The target was a DUF424 family protein.

Target sequence: MEMEDSNIQFRRKAVDERDEEETAQICLKTYRHGAETLIAVCDCDILGREFREGNLHIEVCSDFYGDEKASLSEVEDALRGATMANLVGCKVVKHAILLGWVDEDNVLSIDGVLYAQMVRM

Starting minibinder sequence: RKIYNVVIEREITEEEYEKIKAALPPQIVFKDEENDIEIVAYKKDDKTVGMGFSVGEKKTYYLLKARLSKR

Co-folded model of the target and the binder:
Amino acid sequence: MEMEDSNIQFRRKAVDERDEEETAQICLKTYRHGAETLIAVCDCDILGREFREGNLHIEVCSDFYGDEKASLSEVEDALRGATMANLVGCKVVKHAILLGWVDEDNVLSIDGVLYAQMVRM
Amino acid sequence: RKIYNVVIEREITEEEYEKIKAALPPQIVFKDEENDIEIVAYKKDDKTVGMGFSVGEKKTYYLLKARLSKR
């Protein structure tokens, strides 16, 4: 007799996910030289850390990724203008996949940390 | 220009990188003297890129594969 409808709450969940992204801590540093723009982007909570799995080793160097925080909107704008992007961290990499800059099949996982690189050439 | 995703195949030694550098013209060069950053990529073919990466005194060298992005 009573209808069962659970479809309504999915819209509210989308808003909650956006709020989490706005509170996410992303570090972004931009380097420009000539016609080339490099961005280094990482989840801030892994800044300064080092990860190793098998023959792969990455270091999330604060000299390179910086400590300047950026919103996801600022990261999106930076990705649109970059000729090279180094992306480290689950939040940053998943966002780049969502936006279509990075294909999921091309993402590395090193000790549970996602890494991706985009290049225009 | 096309958009590629670049996947680390393995870390290589400076000696291996210098051989790549000597054998191939660079395709992508980024140098920022103020931040002591140098990135040089050598595209061997549509699928293989050698890359040297230095920040300050830290130097890391990779053999990479480039995969054309769906975008």

Nothing here was measured; all structures and all effects on binding were predicted by computation.

The first step combined F30L and I37N in the binder. F30, on strand 2, had rested against target Y31, R32, H33, E36, L38 and M84, and I37, on strand 3, against target Y31 and F64. Through these changes the binder's predicted affinity fell, and the starting design remained the parent sequence. The variant could not be placed reliably on the target, so its contacts were unknown. A smaller side chain and a polar one probably covered the largely nonpolar patch around target Y31 less well, though their effects could not be separated.

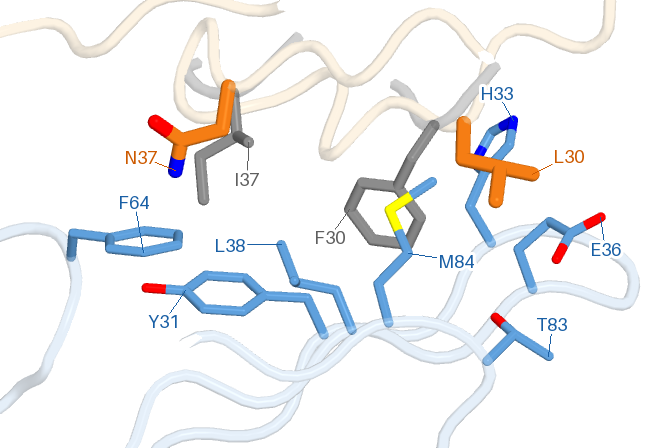
F30L and I37N laid onto the parent pose near target Y31, L38 and F64, with old side chains gray, new ones orange and target residues blue. The close-ups each come from a single predicted structure, whose polar contacts are dashed; some don't hold up in repeat predictions, and the text doesn't count them.

The next step made K58N and Y62H on strand 5. Binder K58 had formed a salt bridge with target E59, and Y62 a hydrogen bond to the backbone of target H57. The pair moved predicted binding essentially nowhere and was not kept. N58 lay against target C61, while H62 preserved the hydrogen bond. The salt bridge seemed to contribute little, as is common for ion pairs exposed to water.

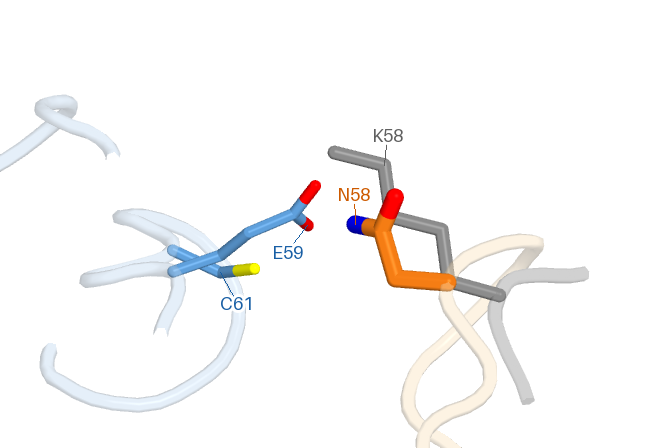
K58N with target E59 and C61.

K58R then offered a different positive side chain in place of the lysine paired with target E59. In this variant, predicted recognition of the target about equaled that of the parent sequence, which was retained. The arginine lay against target H57 and hydrogen-bonded to it, but lost the salt bridge and approached the like charge of target R52. These effects may have canceled, or the position may simply have mattered little.

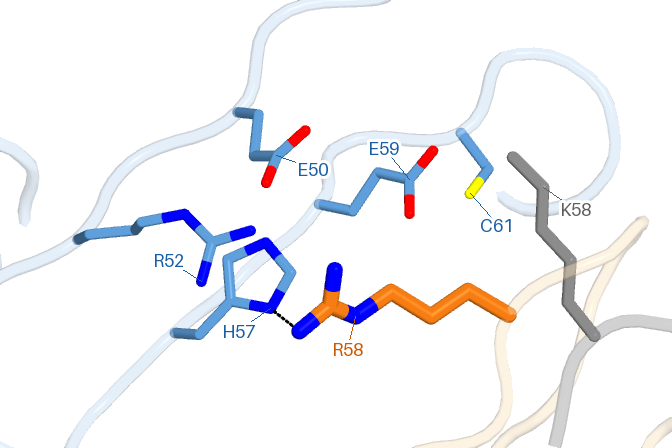
K58R with target R52, H57 and E59.

V6L lengthened a strand 1 residue that had shared a backbone hydrogen bond with target Q117 and touched both Q117 and V119. Applied to the parent sequence, it was predicted to favor binding greatly, and it was carried forward. L6 kept the same partners. Elsewhere, binder I28 reached target V119 and binder R67 bonded to the backbone of target D105, while binder Y62 lost its hydrogen bond. The larger leucine probably filled the space beside the paired strands more completely, although the contacts alone did not explain the size of the gain.

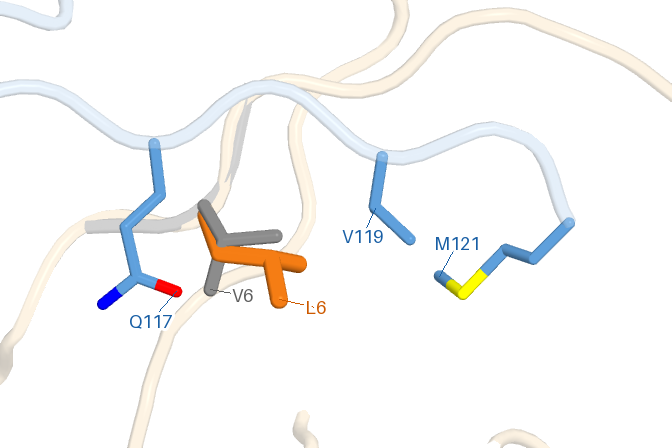
V6L with target Q117, V119 and M121.

I3D, L68H and R71N came together. Binder I3 had nestled against target W101, M118 and R120, and L68 had only grazed target D103. Binder R71 had bonded to the backbone of target L99 and leaned on G100 and W101. With these changes in place, modeled binding was far weaker than for the parent sequence, and they were dropped. D3 formed a salt bridge with target R120 but gave up the nonpolar contacts, and H68 and N71 hardly reached the target. Placing a carboxylate beside tryptophan and methionine was a plausible cost, as was loosening the binder's C-terminal tail.

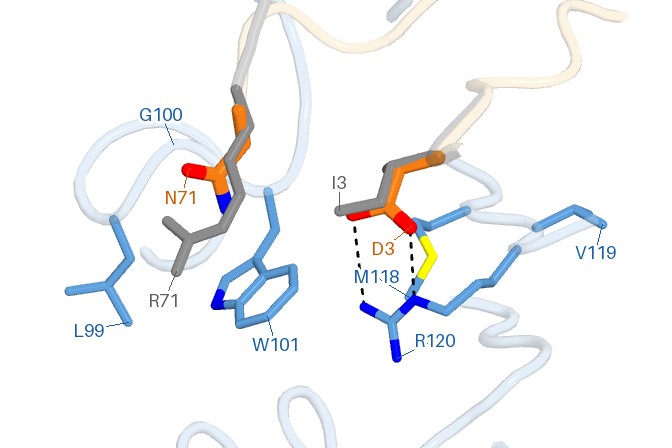
I3D and R71N with target L99, W101, M118 and R120.

The following step paired R1G with V55N. Binder R1 had formed a salt bridge with target E36 and touched R120 and M121, while V55, on strand 4, had met target D63 and F64. With the binder so modified, its computed affinity fell sharply, and the parent sequence stood. G1 merely brushed target M121, and N55 shifted to target C61. Removing the first side chain altogether, setting a polar amide near target F64, or both could have been responsible.

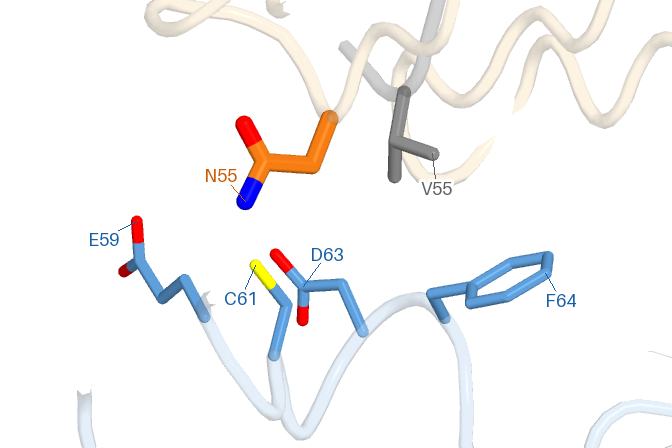
V55N with target C61, D63 and F64.

R1S, K31P and S69L were tried next. Binder R1 had paired with target E36, the backbone of K31 had bonded to target H33, and S69 had skimmed target G100, W101 and D103. Overall, the set pushed predicted binding neither up nor down and was left behind. S1 touched only target R120, P31 kept the bond and rested on target H33, and L69 met target W101 and D103. The salt bridge appeared dispensable, unless the added packing had offset its loss.

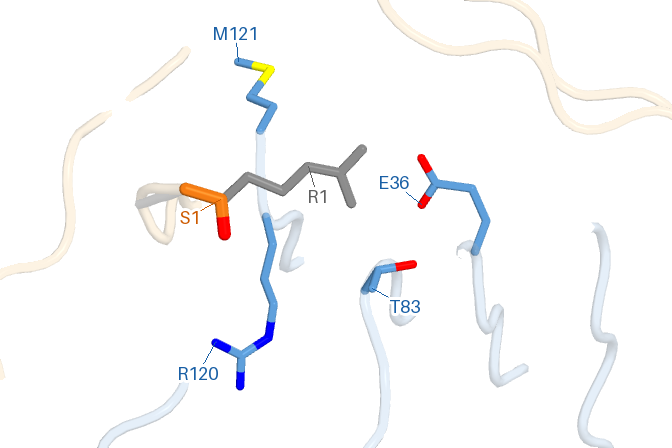
R1S with target E36, R120 and M121.

F53V and L68Y replaced a strand 4 ring that had lain against target F64 and a leucine that had scarcely reached target D103. In this variant, predicted recognition was poorer than in the parent sequence, so neither change was adopted. V53 made no lasting contact, Y68 only grazed target N106, and binder K70 parted from target D103. Loss of the aromatic pairing was a likely cause, but this step did not isolate it.

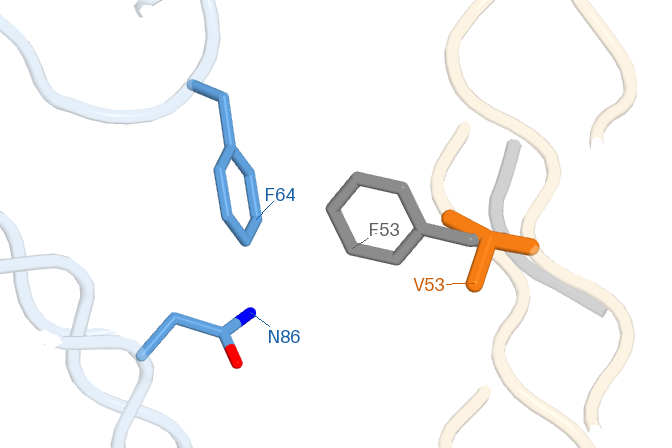
F53V with target F64 and N86.

V55L enlarged the binder valine that had touched target D63 and F64. Introduced into the parent sequence, it was predicted to be binding-neutral and was not retained. L55 kept target D63 and exchanged F64 for C61. The position apparently accommodated another aliphatic side chain, even with somewhat different partners.

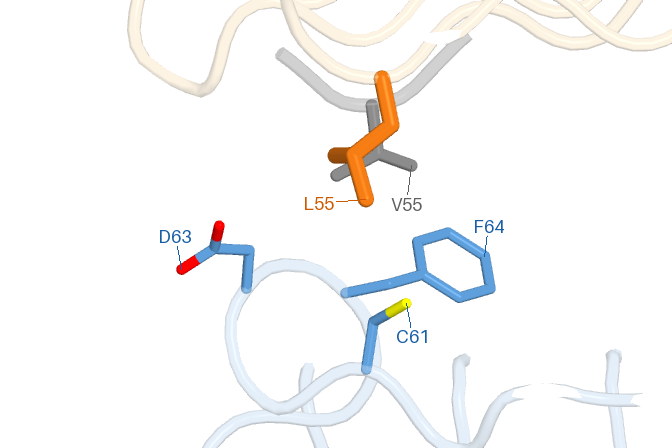
V55L with target C61, D63 and F64.

The next step brought Q27E, K44I and R67T. Binder Q27 and K44 had made no persistent contact, whereas R67 had lain against target N106 and hydrogen-bonded to it and to the backbone of D105. With all three in place, predicted binding was stronger, and the variant became the parent sequence. E27 and binder V49 now touched target M121, I44 stayed clear of the target, and T67 rested on target N106 without the hydrogen bonds. Better enclosure of the target's terminal methionine may have outweighed these losses and some lost packing by binder I28 and I39, but no single change could be credited.

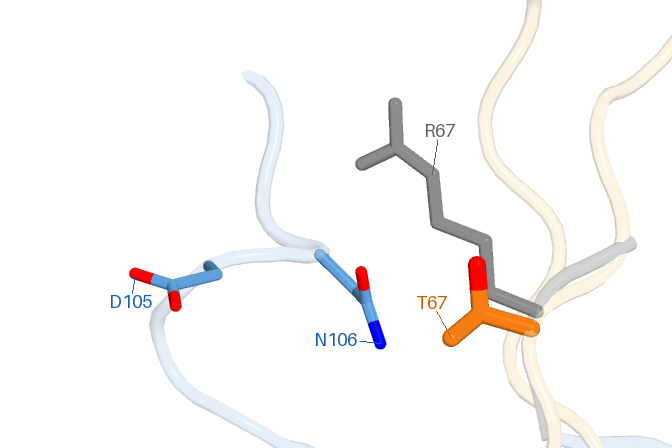
R67T with target D105 and N106.

E27S then shortened the binder glutamate that had lain against target M121. Through this change, expected affinity held steady, and E27 stayed in the parent sequence. The serine had no stable contact with the target, suggesting that the glutamate's contact was not by itself the source of the preceding gain.

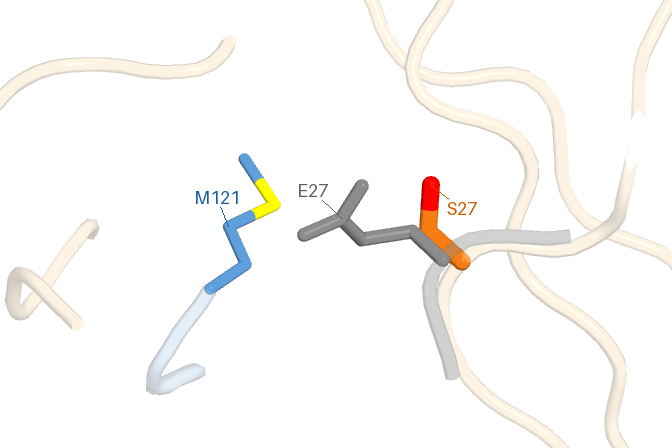
E27S with target M121.

A41I and S69N followed. Binder A41, on strand 3, had lacked a regular partner, and S69, in the tail, had only brushed target G100 and W101. Together the changes pushed predicted binding upward, and both entered the parent sequence. I41 reached target V119, and N69 hydrogen-bonded to the backbone of target W101. Binder F30 also gained contact with target Y31, R32 and H33, while binder N5 lost its bond to target N106. The isoleucine plausibly extended the nonpolar cluster around binder L6, and the amide may have secured the tail; their shares were unresolved.

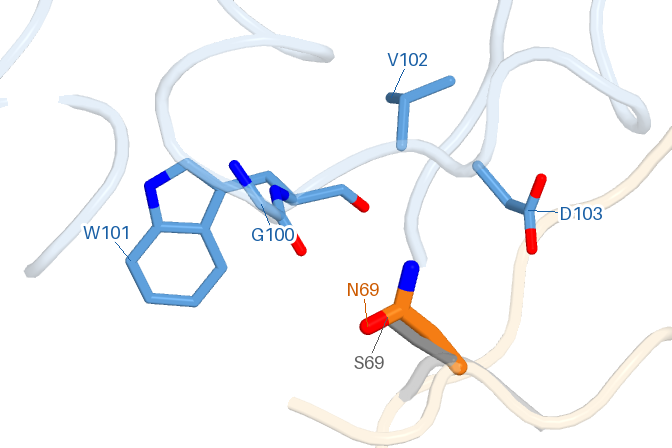
S69N with target G100, W101, V102 and D103.

F53V was next made alone, again replacing the ring that had met target F64. In this variant, modeled recognition was poorer than in the parent sequence, which kept F53. The valine had no sustained contact, and binder I8, I41 and V55 lost their hold on target Y115, V119 and D63, respectively. Valine was probably too short to span the gap, and the ring may also have helped seat the rest of the sheet.

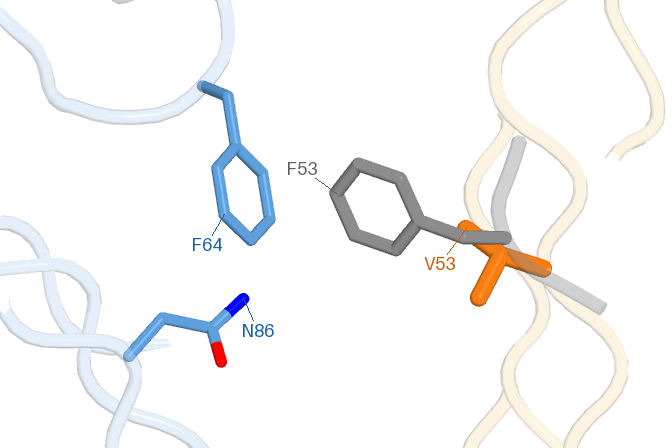
F53V, as a single change, with target F64 and N86.

I8D, F30L and R71Y were then combined. Binder I8 had sat against target L108 and Y115, F30 in the patch around target Y31 and L38, and R71 against target G100 and W101. Applied to the parent sequence, the set was predicted to disfavor binding and was discarded. D8 lost contact with the target, L30 kept most of the phenylalanine's partners, and Y71 touched only target G100. A charge facing leucine and tyrosine seemed the clearest mismatch, although the other changes could have contributed.

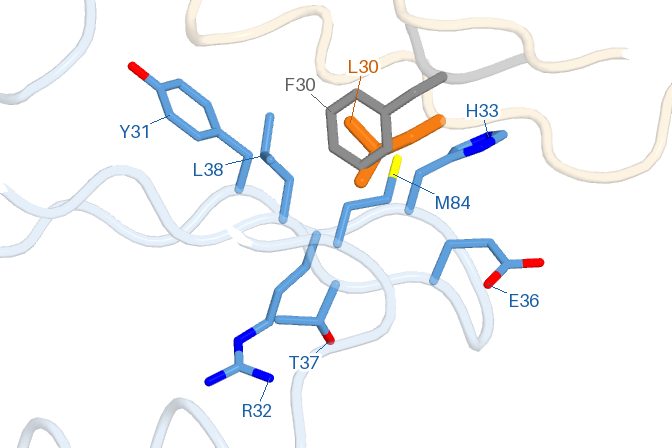
F30L with target Y31, R32, H33, L38 and M84.

K2A trimmed a strand 1 residue whose backbone had hydrogen-bonded to that of target M121. With alanine in place, computed binding was about the same as for the parent sequence, which was left unchanged. The bond persisted, consistent with a position that worked through its main chain and had little need of the lysine's charge.

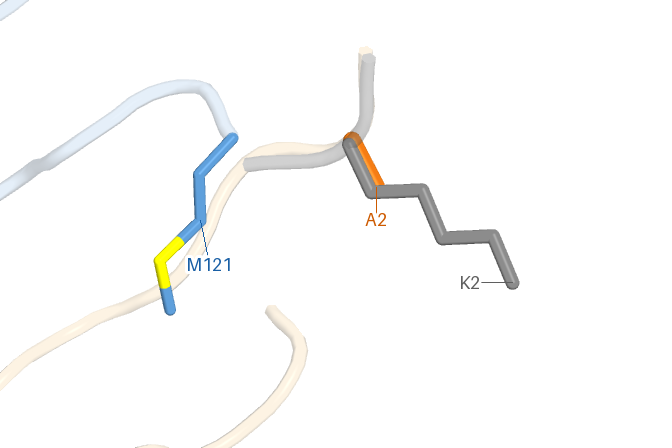
K2A with target M121.

V29D and N35E added acidic groups to the binder. The backbone of V29 had bonded to target H33, and N35, in a loop, had touched target Y31. So modified, the binder held steady in predicted affinity, and the pair was not carried forward. E35 kept its contact and formed a salt bridge with target K29, whereas D29 only skirted target H33. The new ion pair may have been worth little, or may have been balanced by the lost backbone bond.

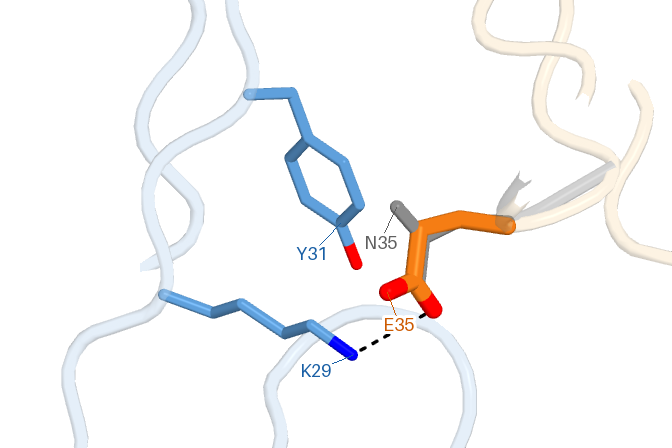
N35E with target K29 and Y31.

R1Q removed the binder charge that had paired with target E36, at a residue that also touched target R120 and M121. This moved predicted binding essentially nowhere, and R1 was kept. Glutamine lost the salt bridge but still lay along target R120 and M121. As a single change, it gave more direct evidence that the charge was unnecessary.

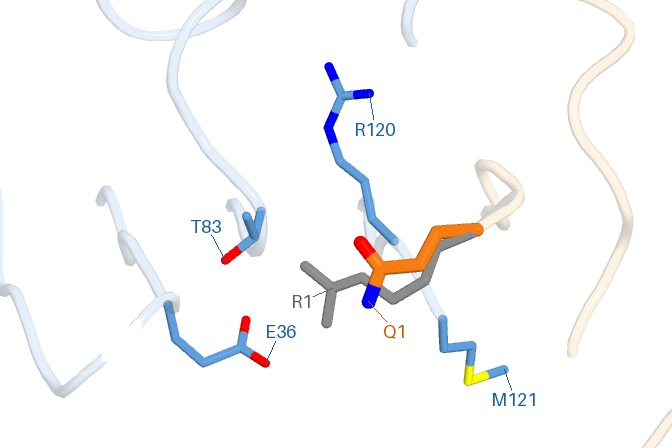
R1Q with target E36, R120 and M121.

Another step joined Y4L, I28V and V49E. Binder Y4 had shared a backbone hydrogen bond with target V119 and leaned on M121, I28 had touched target M84, and V49 had lain at the fringe of target M121. In this variant, predicted recognition was far poorer than in the parent sequence, and the changes were rejected. No dependable model of the complex emerged, leaving the cause uncertain. Two smaller side chains and a new charge might have disrupted the nonpolar surface facing the target's methionines, or the binder's own sheet.

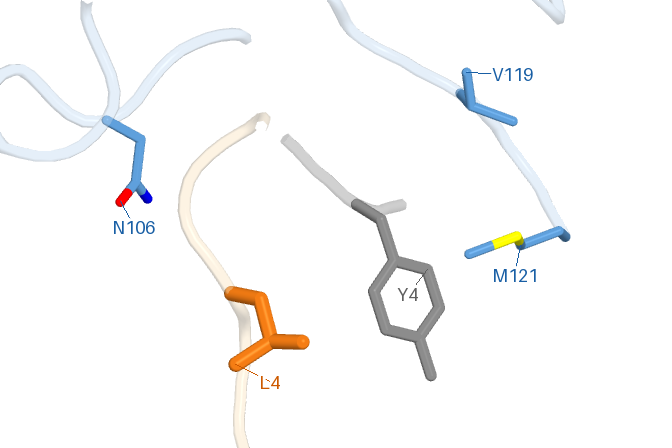
Y4L laid onto the parent pose, with target N106, V119 and M121.

I3W put a large ring where the binder's isoleucine had met target W101, M118 and R120. Applied to the parent sequence, it was binding-neutral in the prediction and was not adopted. W3 kept those partners, added target T83 and V119, and bonded to the backbone of target W101, while binder N69 lost its own bond to that residue. The site evidently had room for more nonpolar bulk, but the gains may have come at the tail's expense.

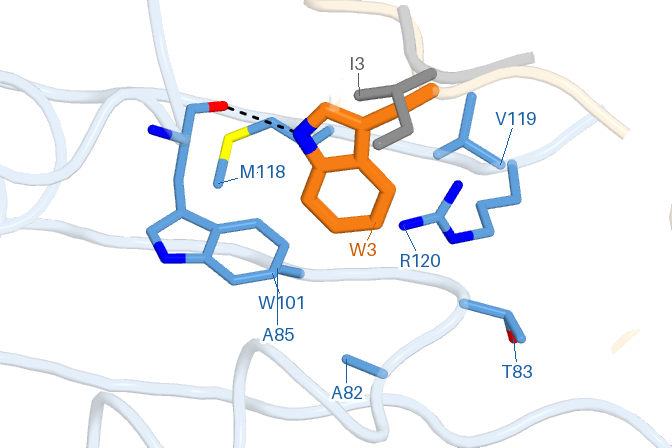
I3W with target T83, W101, M118, V119 and R120.

The best design overall carried V6L, Q27E, A41I, K44I, R67T and S69N. It was predicted to bind far better than the starting design, with a confidently modeled interface.

Final sequence: RKIYNLVIEREITEEEYEKIKAALPPEIVFKDEENDIEIVIYKIDDKTVGMGFSVGEKKTYYLLKATLNKR

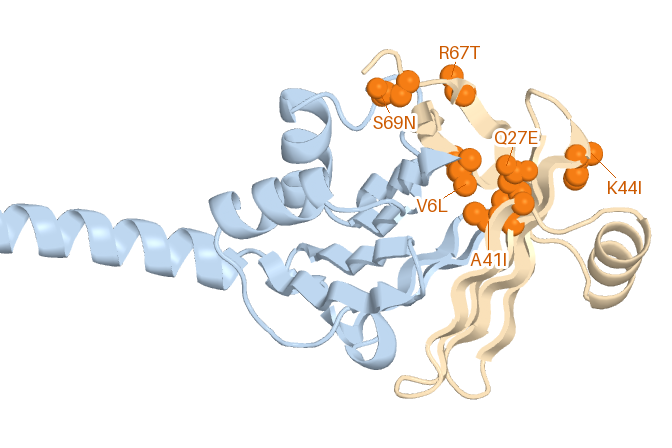
The whole final complex, with the target pale blue, the binder pale orange and side chains that differ from the start as orange spheres.

The predictions favored a binder whose first strand paired, through the backbones of residues 2, 4 and 6, with target M121, V119 and Q117, and whose nonpolar side chains covered the surrounding surface. Leucine at binder position 6 gave the clearest single gain. The favored arrangement also had isoleucine or tryptophan at position 3 against target W101 and M118, Y4 against target M121, and I8 against target L108 and Y115. Binder I41 beside target V119 and binder N69 bonding to the target W101 backbone were beneficial as a pair, as were E27, I44 and T67 as a group. At a second patch, around target Y31, L38, F64 and M84, the models favored an aromatic ring at binder position 53, accompanied by I28, F30, I37 and an aliphatic residue at 55.

The predictions argued against shortening binder F53 and, on evidence from combined changes only, against acidic residues at binder positions 3, 8 and 49 or asparagine at 37 and 55. Salt bridges from binder positions 1, 35 and 58 came and went with little apparent effect, so close nonpolar fit appeared to matter more to predicted affinity than charge pairing.